A helix-borne glutamate, ringed by hydrogen bonds from the binder, is the most distinctive residue of this site on the DUF3227 domain-containing protein of a Thermoproteota archaeon. The binder is a nanobody, numbered sequentially along its chain. Every structure here is a prediction, and each verdict on binding is drawn from those models without any measurement.

Target sequence: MREDIMQDPVARKFNANFFEDMLANAVVETLEEILGSVATGAIIRMIAELNQSSRESALRDPKALHLGLLGLFGKEGKIIERRILQKLRNNVEAQIDVDGDFLEEIEKIGISYFML

Starting nanobody: EVQLVESGGGLVQPGGSLTLSCAASGFSISDRIMAWYRQAPGKKRELVAYIGTTGFTDYMDSVKGRFTISRDNAKNSVYLQMNSLRAEDTAVYYCATQRSFLSLPDEGGSGEPLWGQGTLVTVSS

Computed backbone of the complex, before any changes:
Amino acid sequence: MREDIMQDPVARKFNANFFEDMLANAVVETLEEILGSVATGAIIRMIAELNQSSRESALRDPKALHLGLLGLFGKEGKIIERRILQKLRNNVEAQIDVDGDFLEEIEKIGISYFML
Amino acid sequence: EVQLVESGGGLVQPGGSLTLSCAASGFSISDRIMAWYRQAPGKKRELVAYIGTTGFTDYMDSVKGRFTISRDNAKNSVYLQMNSLRAEDTAVYYCATQRSFLSLPDEGGSGEPLWGQGTLVTVSS
């Protein structure tokens, strides 16, 4: 029942950290599957540089990921986003449209984990 | 000073309609999730509807098709249009907000929900 999660501030904070780690893992796994480990490290570093943040922060920031992936890959960045959403759908109970808007789908998952 | 102020509650007959408003001051709602909750006497507070920063909405099952949540970031306000009201919709309605996961992370914390003081809706014959 979602009521108990939404009324417990400690559970909501814990669930948010869990989702942040899940997002980061999905991004790394997706990039490694497509590009291999060496290229993945370089891409994450470039996204972090574009976002002017640490790599850990950039991997947990959906807007940074969106802008970075589209900036570095153009329209192929949407293919990467779709595969990230597929991995997240496999790990969450929320209804995810993998062909939907990346930021909207991410926000929907986040709401289920730490909101309200 | 940071606050949410609800308005628009009142007495209405079954089948009637009301529009609730929630005005935010002291902060911008543009990067926040906005929600309406309600609490009937002797019951737990329950989530009625929410609207994300991207415009995505969802509703509790018993109000789907009857209630519509909307936001107007330019007016810093959130609304709940309630149609086809029923006696079981009688409650104090609260506007609430919390930081969206899409907002930049704050290493110091997740931000606690901010609540308004509520507006009473009574549906009675």
């Amino acid at each position: 029942m979602r009521e108990d999660i939404m009324q417990d501030p400690v559970a909501r904070k814990f669930n948010a950290n869990f989702f942040e780690d899940m997002l980061a893992n999905a991004v790394v796994e997706t990039l490694e599957e497509i590009l291999g480990s060496v290229a993945t490290g370089a891409i994450i570093r470039m996204i972090a540089e574009l976002n002017q943040s640490s790599r850990e922060s950039a991997l947990r920031d959906p807007k940074a990921l969106h802008l970075g992936l589209l900036g570095l890959f153009g329209k192929e960045g949407k293919i990467i986003e779709r595969r990230i959403l597929q991995k997240l759908r496999n790990n969450v109970e929320a209804q995810i449209d993998v062909d939907g808007d990346f930021l909207e789908e991410i926000e929907k998952i986040g709401i289920s984990y730490f909101m309200l | 000073e940071v606050q949410l102020v609800e308005s628009g509650g009142g007495l209405v007959q079954p089948g009637g309609s009301l529009t609730l408003s929630c005005a935010a001051s002291g902060f911008s709602i543009s990067d926040r999730i906005m929600a309406w909750y309600r609490q009937a006497p002797g019951k737990k507070r329950e989530l009625v509807a929410y609207i994300g920063t991207t415009g995505f909405t969802d509703y509790m099952d018993s109000v789907k098709g009857r209630f519509t949540i909307s936001r107007d970031n330019a007016k810093n306000s959130v609304y709940l249009q309630m149609n086809s009201l029923r006696a079981e919709d009688t409650a104090v309605y609260y506007c609430a907000t919390q930081r969206s996961f899409l907002s930049l992370p704050d290493e110091g914390g997740s931000g606690e929900p901010l609540w308004g003081q509520g507006t009473l809706v009574t549906v009675s014959s």

That glutamate, target Glu107, hydrogen-bonds to the binder's Thr53 and Thr54 in CDR2 and Ser100 in CDR3. Around it, binder Ile33 and Tyr50 cover target Ile111, while binder Phe101 and Leu102 meet target Pro62 and Ile106. Each mutant is built on and compared with the incumbent, the best design so far.

A35W, in CDR1, scores far below the starting design. Ala35 has no steady target contact, and with tryptophan the model cannot place the nanobody reliably. There is probably too little room for an indole ring.

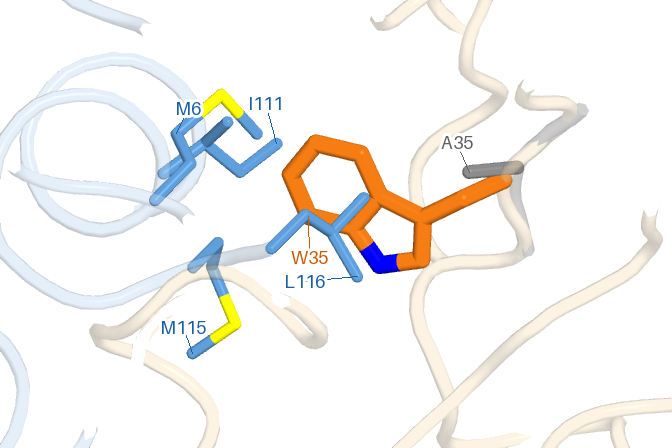
A35W overlaid on the earlier pose, with the old side chain gray, the new one orange, and target Met6, Ile111, Met115 and Leu116 blue. Each close-up shows one of several predicted models, with close polar atoms joined by dashes; only those that persist from model to model count as bonds in the text.

Y50V/L102W is predicted to diminish binding severely. Tyr50 in CDR2 rests on target Ile111, and Leu102 in CDR3 fits among target Pro62, Leu103, Ile106 and Glu107. The mutant has no dependable binding mode. Valine may fall short or tryptophan may overfill its space, but the effects cannot be separated.

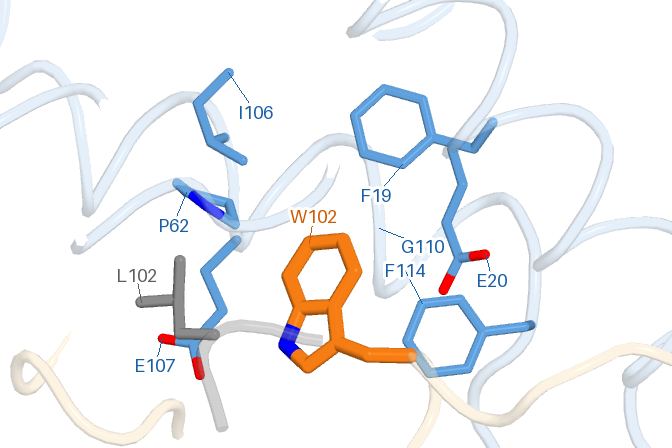
L102W overlaid on the earlier pose, near target Phe19, Pro62, Ile106 and Glu107.

F56I/P105R is predicted to boost binding and becomes the incumbent. In CDR2, Ile56 keeps phenylalanine's contacts with target Glu104 and Lys108 and adds Ile111, a natural aliphatic partner. In CDR3, Pro105 grazes target Arg60 and Asp61, whereas Arg105 finds no steady partner. Binder Ile33 gains packing against target Glu107, while binder Thr53 and Phe101 lose some of theirs. Ile56 offers a plausible explanation, though neither substitution is tested alone.

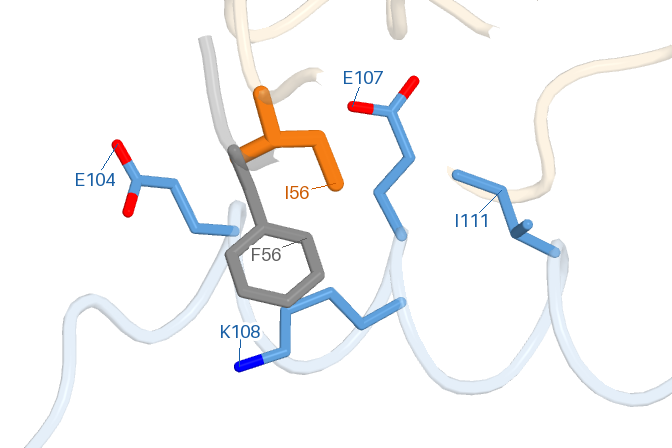
F56I with target Glu104, Glu107, Lys108 and Ile111.

G52N/D58I, both in CDR2, is predicted to destabilize the complex greatly. Gly52 only brushes target Glu107 and Asp58 makes no lasting contact, yet the mutant does not dock convincingly. A side chain at 52 might disturb the adjacent threonines, although Ile58 could also be responsible.

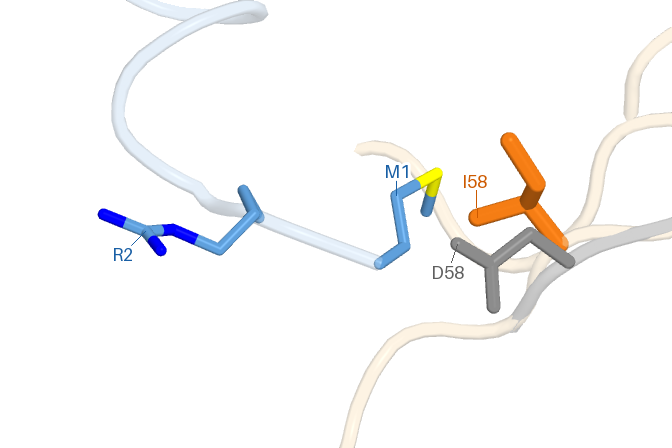
D58I overlaid on the earlier pose, with target Met1 and Arg2.

D106S, in CDR3, scores above the incumbent and is carried forward. Neither aspartate nor serine touches the target consistently, so contacts do not explain the gain. Shedding a negative charge may help near an acidic surface.

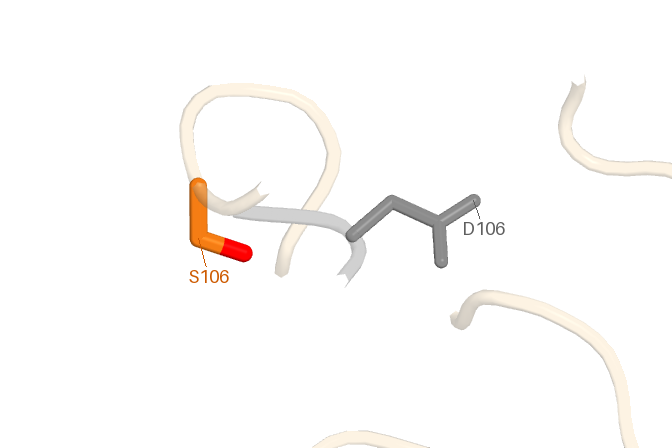
D106S, with the old binder overlaid on the new pose and no target residue close enough to draw.

With I33P/T54Y, predicted binding diminishes sharply. Ile33 in CDR1 covers target Ile111 and Met115, while Thr54 lies against target Leu103 and Glu104 and hydrogen-bonds to Glu107. No trustworthy complex emerges for the mutant. Proline constrains the backbone and tyrosine moves the hydroxyl far outward, and either could spoil the fit.

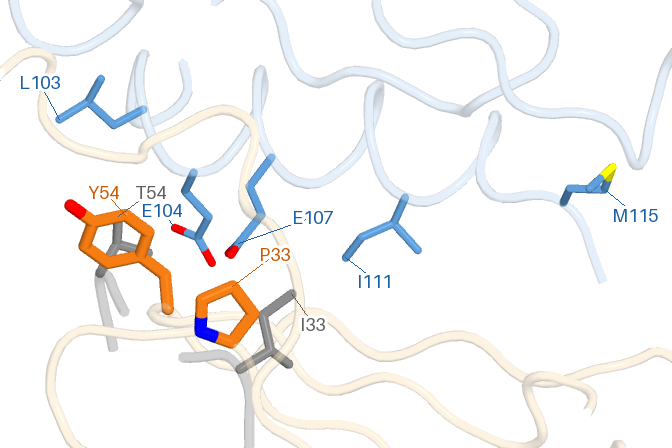
I33P/T54Y with target Leu103, Glu104, Glu107, Ile111 and Met115.

G52R scores far below the incumbent. Where glycine sits lightly against target Glu107, arginine forms salt bridges with target Asp21 and Glu56, close to the like charge of Arg60. These contacts belong to a different binding orientation, which suggests that the original one has little room for a side chain here.

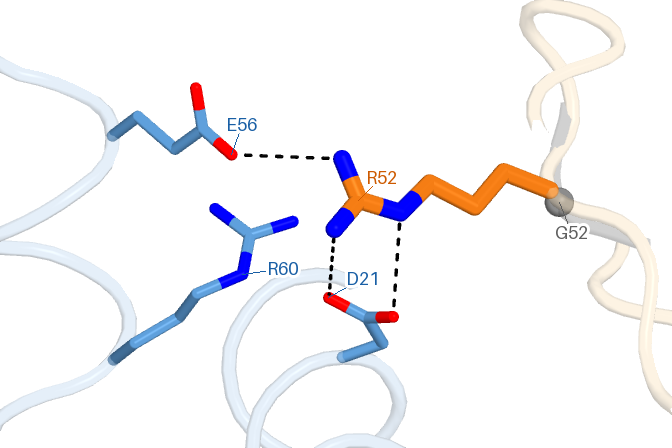
G52R with target Asp21, Glu56 and Arg60, the old binder overlaid on the new pose.

F101S scores about level with the incumbent and is not kept. The CDR3 phenylalanine spans target Ala16, Phe19, Glu20, Ile106 and Phe114. Serine still touches Phe19 and hydrogen-bonds to the Ile106 backbone, while binder Ile56 picks up packing against target Glu104 and Glu107. These gains may offset the lost ring.

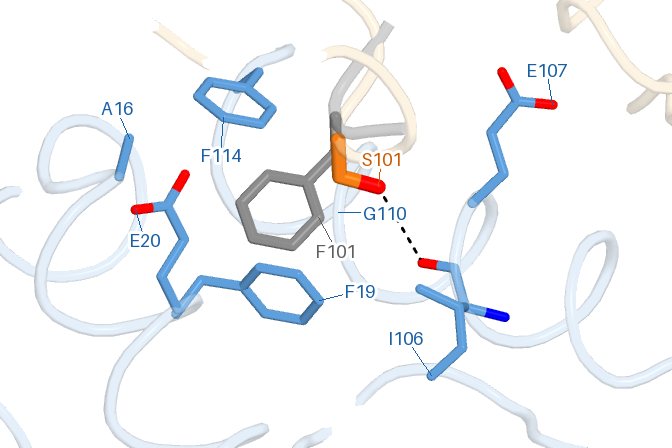
F101S with target Ala16, Phe19, Glu20, Ile106 and Phe114.

S100K/L104Q, in CDR3, is predicted to destabilize the complex severely, leaving no well-defined arrangement. Ser100 hydrogen-bonds to target Glu107, and Leu104 skims target Ala16 and Glu20. Despite its complementary charge, lysine may be too long to replace serine, though the glutamine's share is unknown.

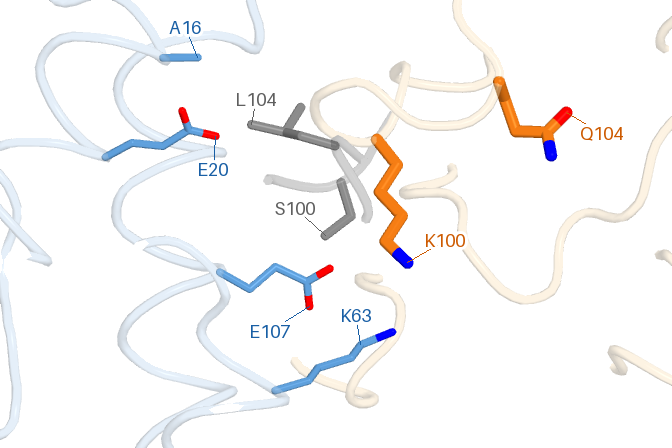
S100K/L104Q overlaid on the earlier pose, with target Ala16, Glu20, Lys63 and Glu107.

S100K/R105D also scores far below the incumbent and cannot be positioned with confidence. Arg105 has no stable contact to lose, so suspicion falls on the loss of serine's bond to target Glu107. An aspartate near target Asp61 could add repulsion, however.

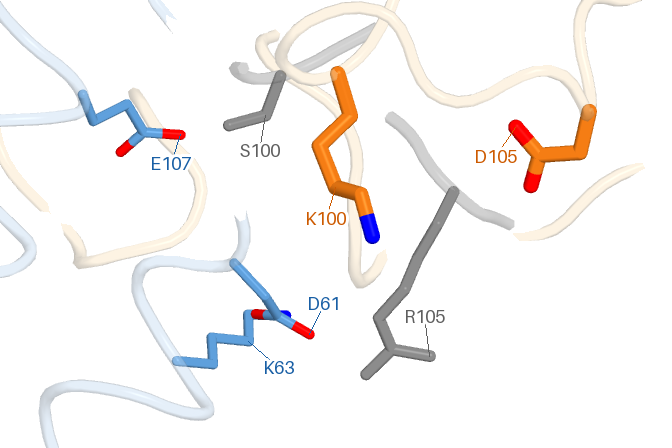
S100K/R105D overlaid on the earlier pose, with target Asp61, Lys63 and Glu107.

S100Y/R105Y is predicted to diminish binding greatly, and its placement is again uncertain. Tyrosine has a hydroxyl, but its ring probably prevents it from meeting target Glu107 as Ser100 does. The pattern suggests that position 100 needs a small donor, although it is never changed alone.

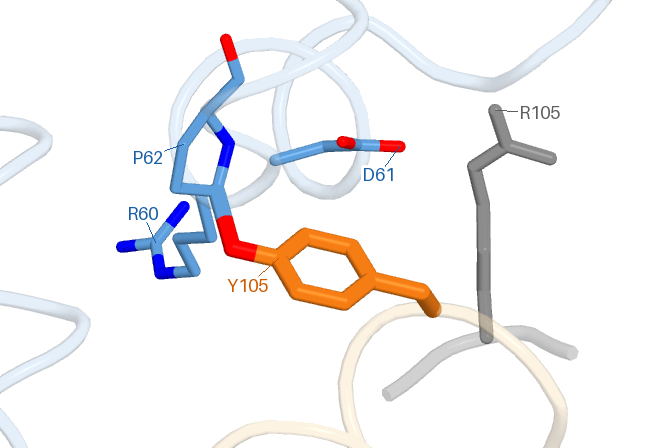
R105Y with target Arg60, Asp61 and Pro62.

F101L/R105P is predicted to stabilize the complex, and both substitutions are retained. Leu101 keeps the contacts with target Ala16, Phe19 and Phe114, and trades Glu20 and Ile106 for Phe14, Ile109 and Gly110. A branched side chain may settle better than a flat ring into the hollow over that helical glycine. The restored Pro105 leans on target Asp61, and binder Ile56 gains contact with target Glu104 and Glu107.

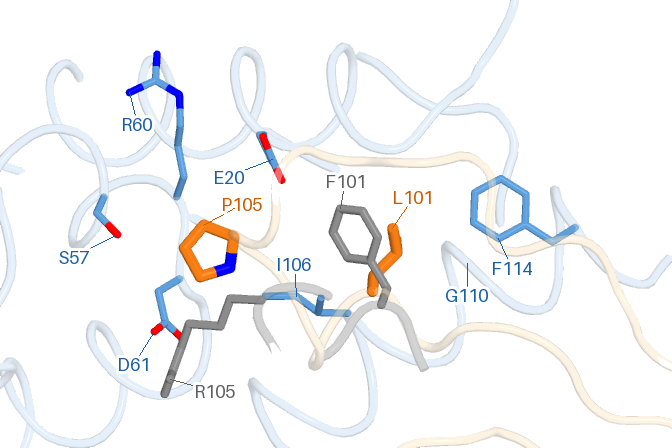
F101L/R105P with target Glu20, Asp61, Ile106, Gly110 and Phe114.

T53K scores far below the new incumbent. Thr53 presses against target Glu107 and hydrogen-bonds to it through both backbone and side chain, whereas the lysine mutant yields no reliable complex. Opposite charge apparently cannot make up for a short, well-placed hydroxyl.

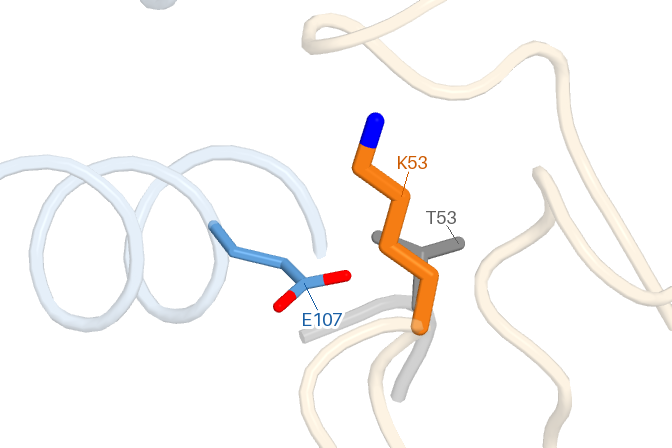
T53K with target Glu107.

L101F is predicted to diminish binding steeply. The ring regains target Glu20 and Ile106 and touches Pro62, but gives up Phe14, Ala16, Ile109 and Gly110. The nanobody shifts, its framework Tyr37 engaging target Leu116 as its Ile33 and Ile56 come away from target Glu107. This reversal isolates position 101: with Pro105 present, the predictions clearly prefer leucine.

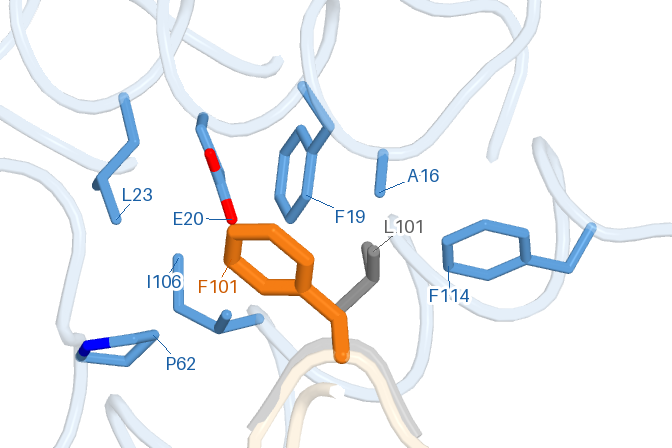
L101F with target Phe19, Glu20, Pro62, Ile106 and Phe114.

E107D, in the binder's own CDR3, is predicted to boost binding and is adopted. The glutamate makes only glancing contact with target Asn17, and the aspartate has no steady partner. Elsewhere, binder Arg99 now meets target Ala16, and binder Ser106 forms a backbone hydrogen bond to target Glu20. The benefit may therefore come indirectly, through the shape of the loop.

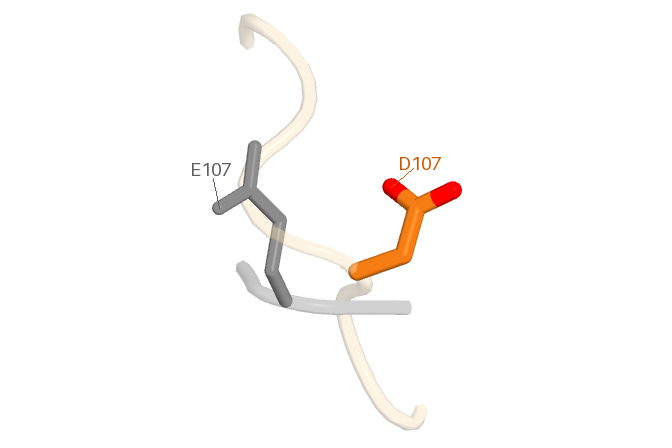
Binder substitution E107D, with no target residue close enough to draw.

I56F/L102F scores far below the incumbent, with no credible docked structure. Ile56 lies across target Glu104, Glu107, Lys108 and Ile111, and Leu102 nestles among target Pro62, Leu103, Ile106 and Glu107. Because the starting design docks with Phe56, crowding at 102 is the likelier cause, though it remains unproven.

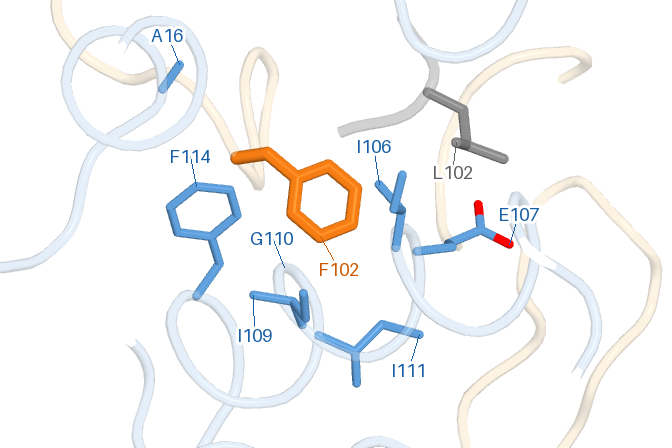
L102F overlaid on the earlier pose, near target Ile106, Glu107, Gly110 and Phe114.

The best design overall carries F56I/F101L/D106S/E107D, with position 105 back at proline. It scores far above the start, and its interface is predicted with confidence.

Final nanobody: EVQLVESGGGLVQPGGSLTLSCAASGFSISDRIMAWYRQAPGKKRELVAYIGTTGITDYMDSVKGRFTISRDNAKNSVYLQMNSLRAEDTAVYYCATQRSLLSLPSDGGSGEPLWGQGTLVTVSS

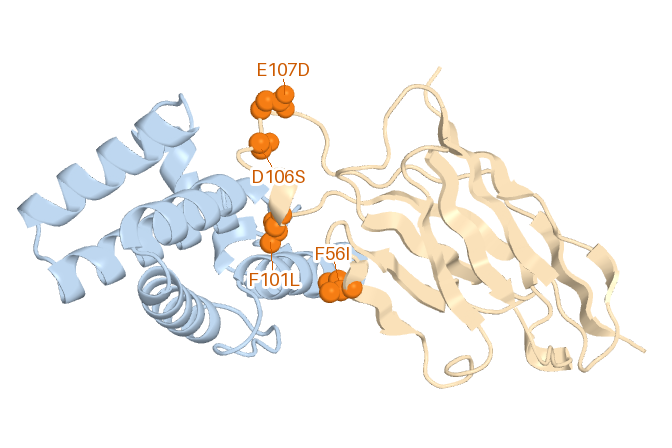
The whole final complex, with the target pale blue, the binder pale orange, and side chains that differ from the start as orange spheres.

Against this target, the predictions favor short hydroxyl side chains around target Glu107, supplied by binder Thr53, Thr54 and Ser100, with glycine kept at 52. Hydrophobic packing surrounds this polar center: binder Ile33, Tyr50 and Ile56 cover target Ile111, binder Leu101 sits over target Phe19, Gly110 and Phe114, and binder Leu102 lies between target Pro62 and Ile106. Further along CDR3, Ser106 and Asp107 are preferred, probably for their effects on charge or loop shape.

The predictions disfavor tryptophan at binder position 35, arginine at 52, lysine at 53 and, alongside Pro105, phenylalanine at 101. Paired substitutions also argue, less firmly, against long side chains at 100 and aromatic rings at 102. Throughout the site, close fit appears to count for more than added bulk or complementary charge.